# Side-chain requirements for a minibinder against a bacterial COQ10 START domain protein

A protein surface that mixes nonpolar side chains with charges and exposed backbone poses an awkward chemical problem: a binder must cover the nonpolar groups without leaving the polar ones stripped of water and unpaired. The site examined here, on a bacterial coenzyme Q-binding protein COQ10 START domain-containing protein, presented such a mixture across strands and loops. All structures and effects on binding were computed rather than measured, and they may be mistaken.

Target sequence: MVDQEGRTENSIVILVDVDRVFQWTNQLEIWPQLFTEYQSVEILERKENEFLFRLTMFPEEDKPAKSWVSKRWIDPVAKSARAERIDPLYPFAYMKIQWTYERLPQDIGTVMTWIQQFKVAPKCPWSQAEMESYLNCNTRIQMKAVKQAIEKMAERVCV

Starting minibinder, 63 residues: MRRGTKRALVDALREKLGETNPRVVDVLEDAFNEDDSELFESIGRGFIAEFPELGLERFLEAD

Here is the predicted structure of the unmutated complex.
């Protein structure tokens, strides 16, 4: 059915305490150092727990860099975040994101979970299943990059 | 820790935390299934230390 919502859910263990993982992964200014795919992040509007921001990816061969605006809400008490792609929406009709963070015992680490809920745009040539497969693969790659960056940052702080 | 002891620890934690913290238990079970002994024992010892009321210290009797 072309009307069904696509959904991905991916988790990773980061061996850093939950407070630092939550704090550092929500510092949007450092996302180009955490992710391997973002060239820049521009904060357009900042409120206490809300951000409007532009993401710009590294350009692919001979193509202009993809860029879009998203909105993000964070909840420091619940240790969660959600986001929505705003403009341009293409290749989606909508894209909604949720991040959750669960403490491992003795503060030895964090289980970070990324959830994406989406529909592909009517004119997008990709099916829901093709987009879902791509998102799962790419998300796992980026979560590993973020894990490695965060764990490396924590080692520097301990020195 | 022997593999049978690891399975028993996962099962005990699933019984206690499976409704409230299922992803945390899933992490331990995944480490068990992937035979990642270093990660499993690190997390497992953390659980045992954090929840002494569960009587899980019997899984440390290799000491």
């Amino acid at each position: 059915m072309v009307d069904q919502e696509g959904r991905t859910e991916n988790s990773i263990v980061i061996l850093v305490d939950v407070d630092r993982v939550f704090q550092w992964t929500n510092q949007l200014e450092i996302w180009p150092q955490l992710f391997t795919e973002y060239q820049s992040v521009e904060i357009l509007e900042r409120k206490e727990n809300e951000f409007l921001f532009r993401l710009t990816m590294f350009p692919e061969e001979d193509k202009p860099a993809k860029s879009w605006v998203s909105k993000r809400w964070i909840d420091p008490v619940a240790k969660s975040a959600r986001a929505e792609r705003i403009d341009p929406l293409y290749p989606f009709a909508y894209m909604k994101i949720q991040w959750t963070y669960e403490r491992l015992p003795q503060d030895i680490g964090t289980v970070m979970t990324w959830i994406q809920q989406f529909k592909v745009a009517p004119k997008c040539p990709w099916s829901q299943a093709e987009m879902e497969s791509y998102l799962n693969c790419n998300t796992r790659i980026q979560m590993k990059a973020v894990k490695q960056a965060i764990e490396k940052m924590a080692e520097r702080v301990c020195v | 820790m022997r593999r049978g002891t690891k399975r028993a620890l996962v099962d005990a934690l699933r019984e206690k935390l499976g409704e409230t913290n299922p992803r945390v238990v899933d992490v331990l079970e995944d480490a068990f299934n992937e035979d990642d002994s270093e990660l499993f024992e690190s997390i497992g010892r953390g659980f045992i230390a954090e929840f002494p009321e569960l009587g899980l210290e019997r899984f440390l009797e290799a000491d």

In the starting model, helix 2 of the binder placed R23 against target E9 and E102, V24 against target L104, and V27 on the target's strand residues V13 and V111. From helix 3, L39 met target L15, while F47, A49 and E50 gathered around the target's P105 and Q106 loop, with E50 also reaching target R103. Each mutant was made from, and compared with, the baseline, meaning the best design up to that point. All substitutions were in the binder.

## The target loop and the helices beside it

V24K, in helix 2, ranked far worse than the starting design. Valine had rested against target L104, whereas the lysine mutant could not be placed on the target with confidence. A charged group beside that leucine was probably unfavorable, although no reliable new contacts were available to confirm this.

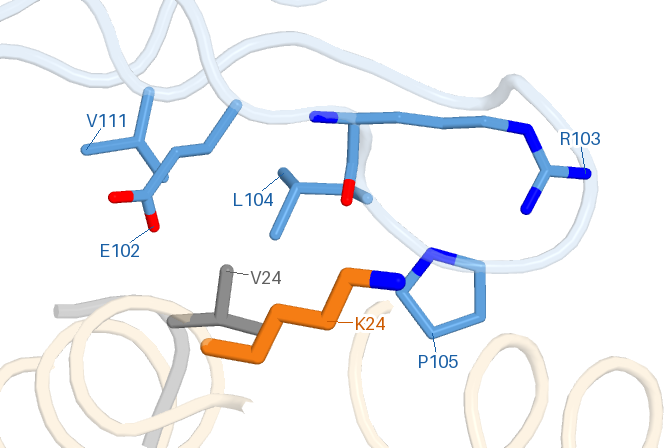
V24K overlaid on the baseline pose, with the old side chain in gray, the new one in orange and target residues, including R103 and L104, in blue. Here and below, any dashes link polar atoms that lie close in one sampled model; the text counts only contacts that most of the models share.

The helix 3 double mutant F47I/E50D was a far poorer predicted binder. In the baseline, F47 lay against target P105, and E50 touched the same proline, formed a salt bridge with target R103 and hydrogen-bonded to target Q106, including its backbone. No dependable pose emerged for the mutant. Both replacements had less reach and may have fallen short of the loop, but their effects could not be separated.

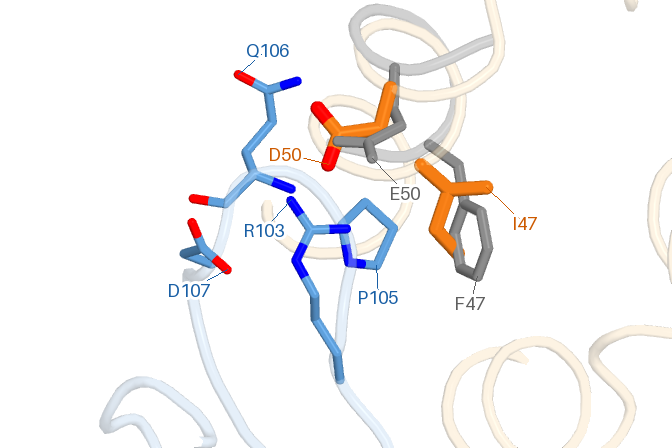
F47I/E50D superimposed on the baseline pose beside target R103, P105, Q106 and D107.

G46A, also in helix 3, ranked better and became the baseline. Glycine had only grazed target P105 and Q106; alanine settled against both and against target I108, while binder I43 gained a contact with target L104. The added methyl group plausibly filled a small gap, and alanine's greater preference for helices may also have helped.

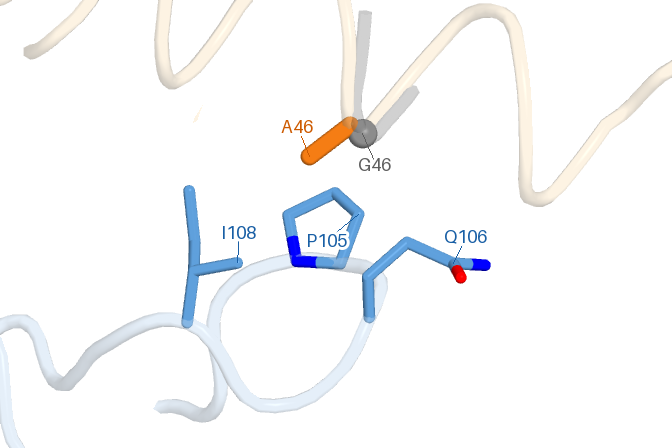
G46A with target P105, Q106 and I108.

On this background, V24Q gave a better predicted binder and was carried forward. The valine had contacted target E102 and L104. Glutamine gave up the first contact, kept the second and added a hydrogen bond to the backbone of target R103. Its neutral amide appeared to suit this position, satisfying a backbone group without bringing a charge next to the leucine.

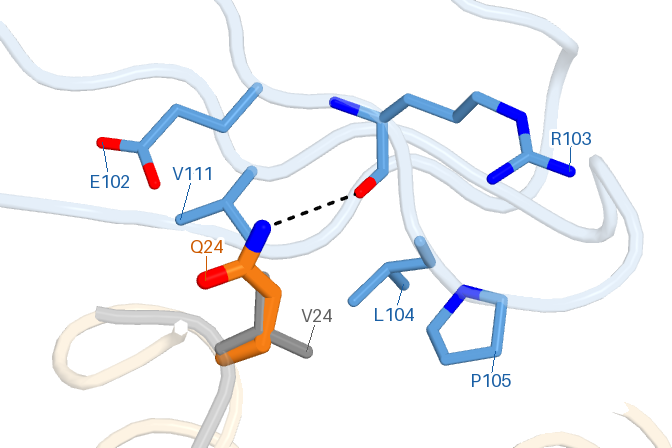
V24Q among target E102, R103, L104, P105 and V111.

## The strand surface and its margins

R23I/S42K, which altered helices 2 and 3 together, ranked far better, and both substitutions entered the baseline. Isoleucine kept the arginine's packing against target E102 and V111 but lost its salt bridge to target E9. At position 42, a serine that scarcely reached target I108 became a lysine lying against target L15. A compact nonpolar residue may have covered the strands at a lower cost in desolvation, and the lysine's methylene groups may have shielded the leucine, but neither substitution could be credited alone.

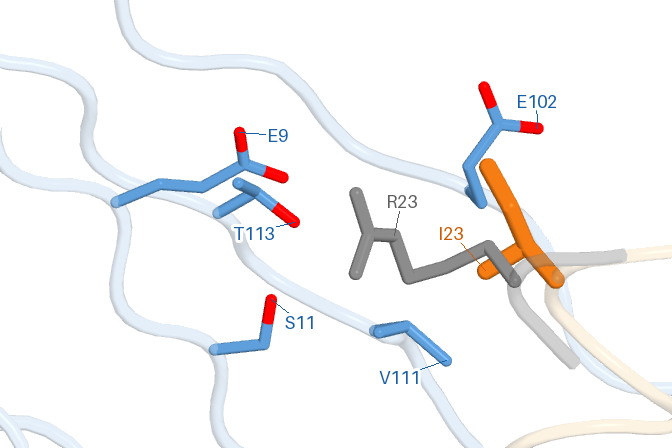
R23I with target E9, S11, E102, V111 and T113.

With F47Q in helix 3, the design ranked far worse. Glutamine still touched target P105, as phenylalanine had, but binder Q24 lost both its hydrogen bond to the target R103 backbone and its contact with target L104. Aromatic rings stack well on proline, and this one may also have held the loop in register with helix 2.

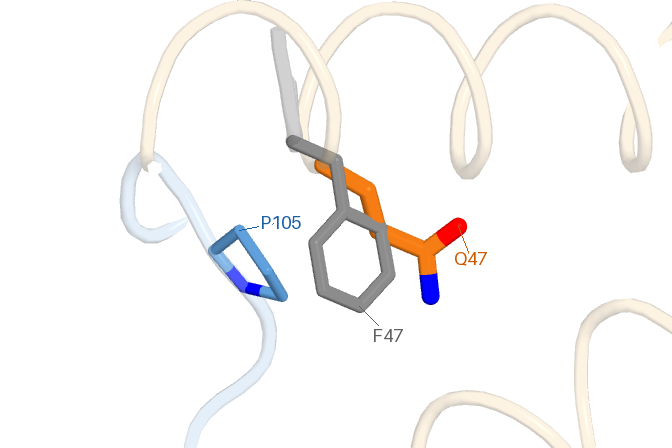
F47Q beside target P105.

V27W, in helix 2, produced a far poorer predicted binder. The valine had fitted against target V13 and V111, and with tryptophan the binder had no well-defined position. The large indole ring probably could not fit where helix and strands approached closely.

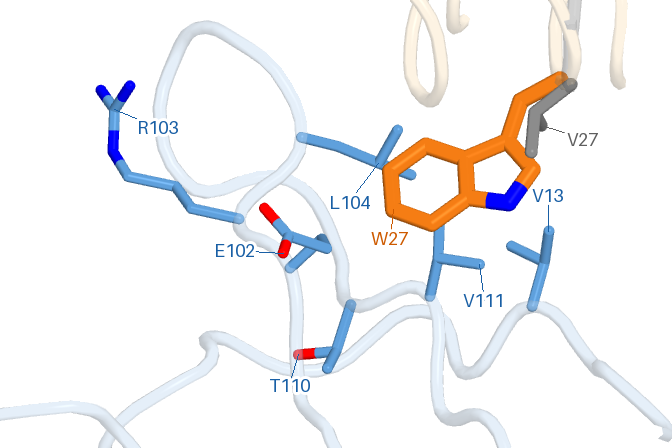
V27W laid onto the baseline pose near target V13, L104 and V111.

The helix 2 mutant Q24D ranked far worse. The glutamine's backbone hydrogen bond to target R103 and its contact with target L104 disappeared, and the binder adopted another pose, in which aspartate met target L15 and formed a salt bridge with target K147. Shorter, charged and lacking a hydrogen-bond donor, aspartate was presumably a poor match for the original site, and the new ion pair did not compensate.

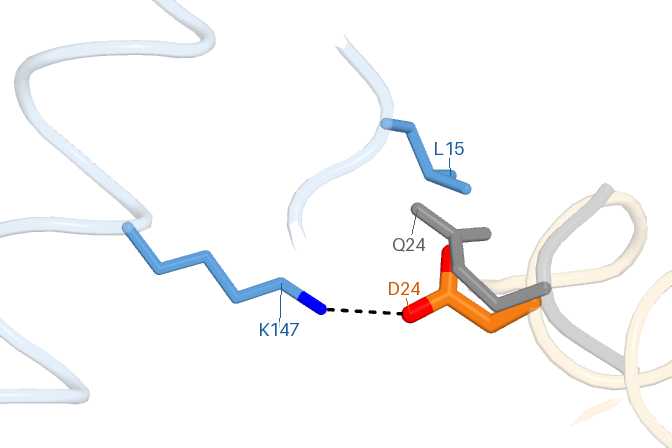
Q24D with target L15 and K147, the baseline binder overlaid on the mutant's pose.

Enlarging a residue on each contact helix, in I23F/A46L, gave a far poorer predicted binder. I23 had covered target E102 and V111, and A46 had nestled against target P105, Q106 and I108; the mutant yielded no trustworthy arrangement. Crowding at either position was plausible, but the pair did not distinguish between them.

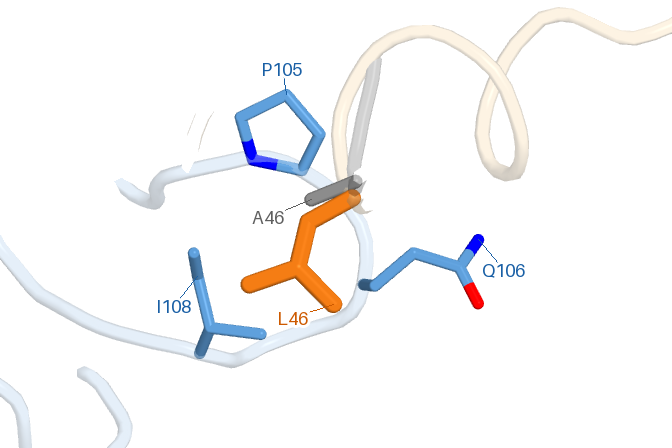
A46L superimposed on the baseline pose with target P105, Q106 and I108.

I23F alone also ranked far worse. Phenylalanine retained the contacts with target E102 and V111, yet binder V27, a helical turn away, parted from target V13. The rigid ring may have propped helix 2 away from the strands. Because this substitution was damaging by itself, the preceding double mutant said little about A46L.

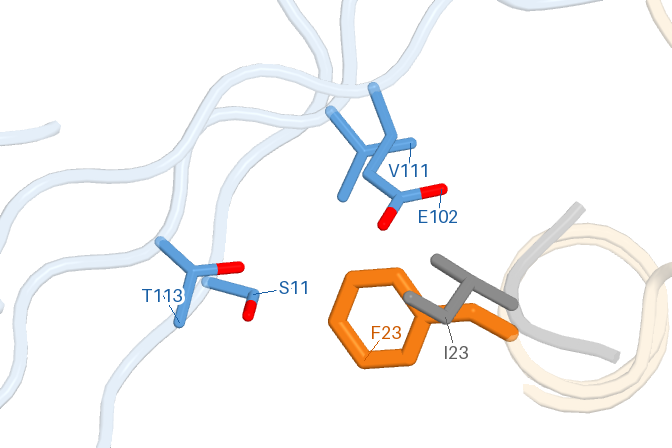
I23F with target S11, E102, V111 and T113.

E19G/I23R ranked worse than the baseline. Position 19, in helix 1, made no persistent contact with the target as either residue. Arginine preserved the isoleucine's packing and added salt bridges to target E9 and E102, along with packing and a hydrogen bond at target T113. The richer contacts did not explain the result. Desolvating the charges may have cost more than pairing returned, or glycine may have destabilized helix 1.

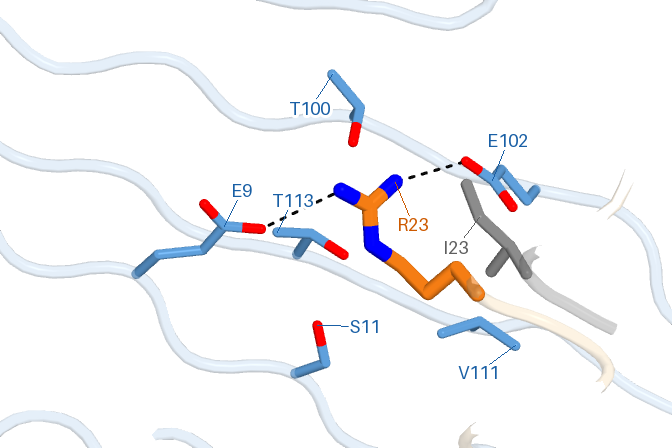
I23R surrounded by target E9, E102, V111 and T113.

## The polar contacts of helix 3

E50I was a far poorer predicted binder. The substitution removed the carboxylate that paired with target R103 and hydrogen-bonded to target Q106, and the binder's placement became uncertain. Isoleucine could in principle have supplied packing against the loop, so the loss of the polar interactions was the likelier cause.

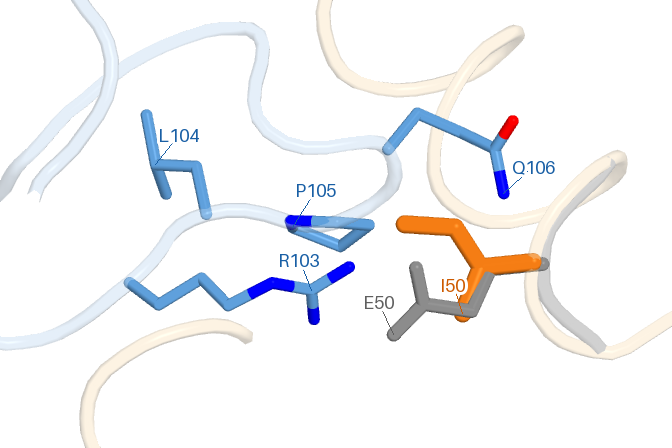
E50I overlaid on the baseline pose beside target R103, L104, P105 and Q106.

The adjacent substitutions A49I/E50D together ranked far worse. Alanine had sat against target Q106, which the larger isoleucine only brushed. Aspartate maintained the glutamate's packing on target P105 and Q106 and its hydrogen bonds to the latter, but lost the salt bridge to target R103. This suggested that glutamate's extra methylene was needed to reach both partners, although A49I may have contributed to the decline.

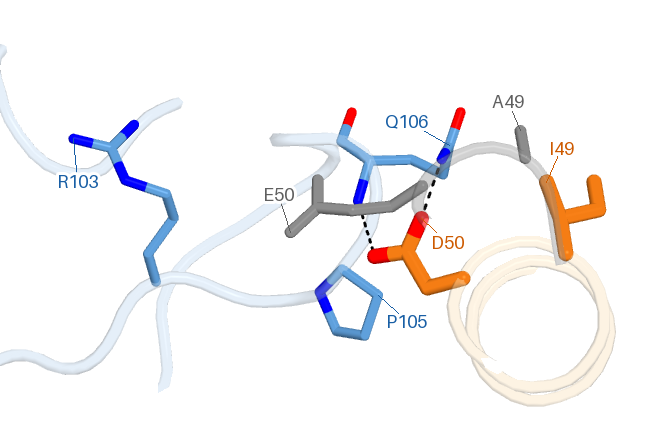
A49I/E50D with target R103, P105 and Q106.

## The nonpolar patch and the surroundings of helix 2

V27W/L39W, placing a tryptophan on each of helices 2 and 3, made a far poorer predicted binder. V27 and L39 had covered the patch formed by target V13, V111 and L15, and no reliable complex was obtained after their replacement. Excess bulk was again a likely reason, but V27W had behaved similarly alone, leaving the effect of L39W unresolved.

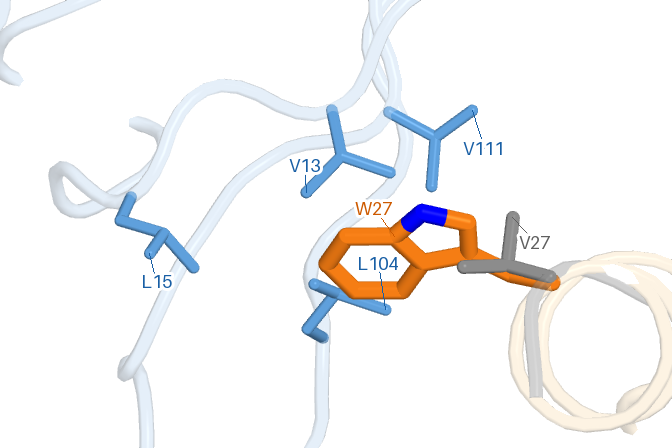
V27W laid onto the baseline pose with target V13, L15, L104 and V111.

Q24E, in helix 2, ranked far worse. The binder shifted to a different pose, with glutamate against target L15 in place of the glutamine's contacts with target L104 and the R103 backbone. The two side chains are almost identical in size, so the result pointed to the added charge or the missing amide donor. Together with the lysine and aspartate mutants, and the tolerance of valine, it suggested that position 24 needed above all to be neutral.

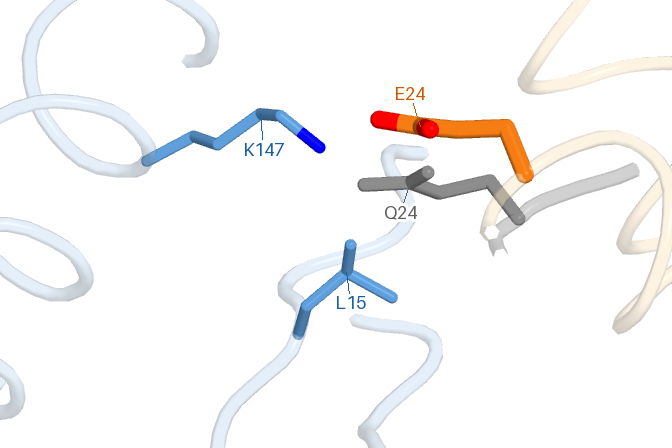
Q24E with target L15 and K147, the baseline binder superimposed on the mutant's pose.

N21M, in the binder loop preceding helix 2, ranked better and was retained. Asparagine had formed no lasting contact with the target, whereas methionine reached target P105. Its flexible nonpolar side chain probably extended the cover that binder A46, F47 and E50 already gave this proline.

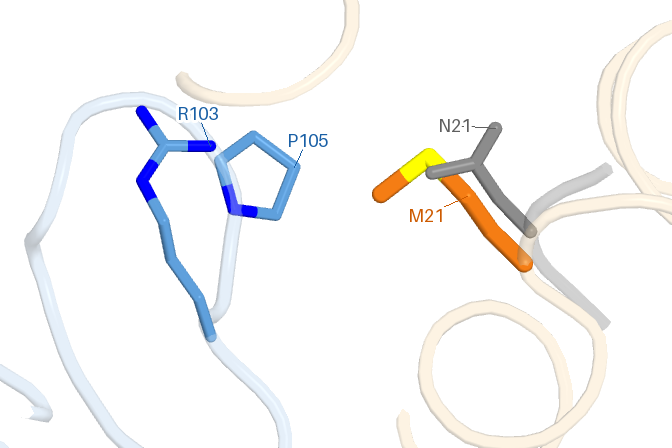
N21M beside target R103 and P105.

## The assembled interface

The best design of the series carried N21M/R23I/V24Q/S42K/G46A. It ranked far better than the starting design, and its interface was predicted with confidence.

Final sequence: MRRGTKRALVDALREKLGETMPIQVDVLEDAFNEDDSELFEKIGRAFIAEFPELGLERFLEAD

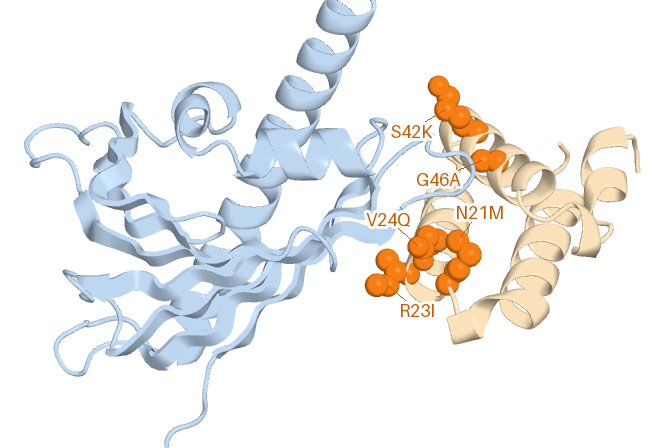
The whole final complex, with the target in pale blue, the binder in pale orange and side chains that differ from the start as orange spheres.

Over the target's strands, the predictions favored compact aliphatic side chains: isoleucine at binder position 23, against target E102 and V111, and valine at 27, against target V13 and V111. Binder L39 and K42 covered target L15, though neither was tested alone. Around target P105, the preferred binder residues were methionine at 21, alanine at 46 and phenylalanine at 47, with I43 and A49 touching the neighboring target residues L104 and Q106. The favored polar contacts came from a neutral glutamine at 24, bonded to the target R103 backbone, and a glutamate at 50, long enough to span target R103 and Q106.

The predictions disfavored a charge of either sign at binder position 24, aromatic bulk at 23 or 27, and loss of the ring at 47 or the glutamate at 50. Additional salt bridges did not guarantee a better rank. The strongest predicted binding came from closely fitted nonpolar side chains combined with a few well-placed polar groups.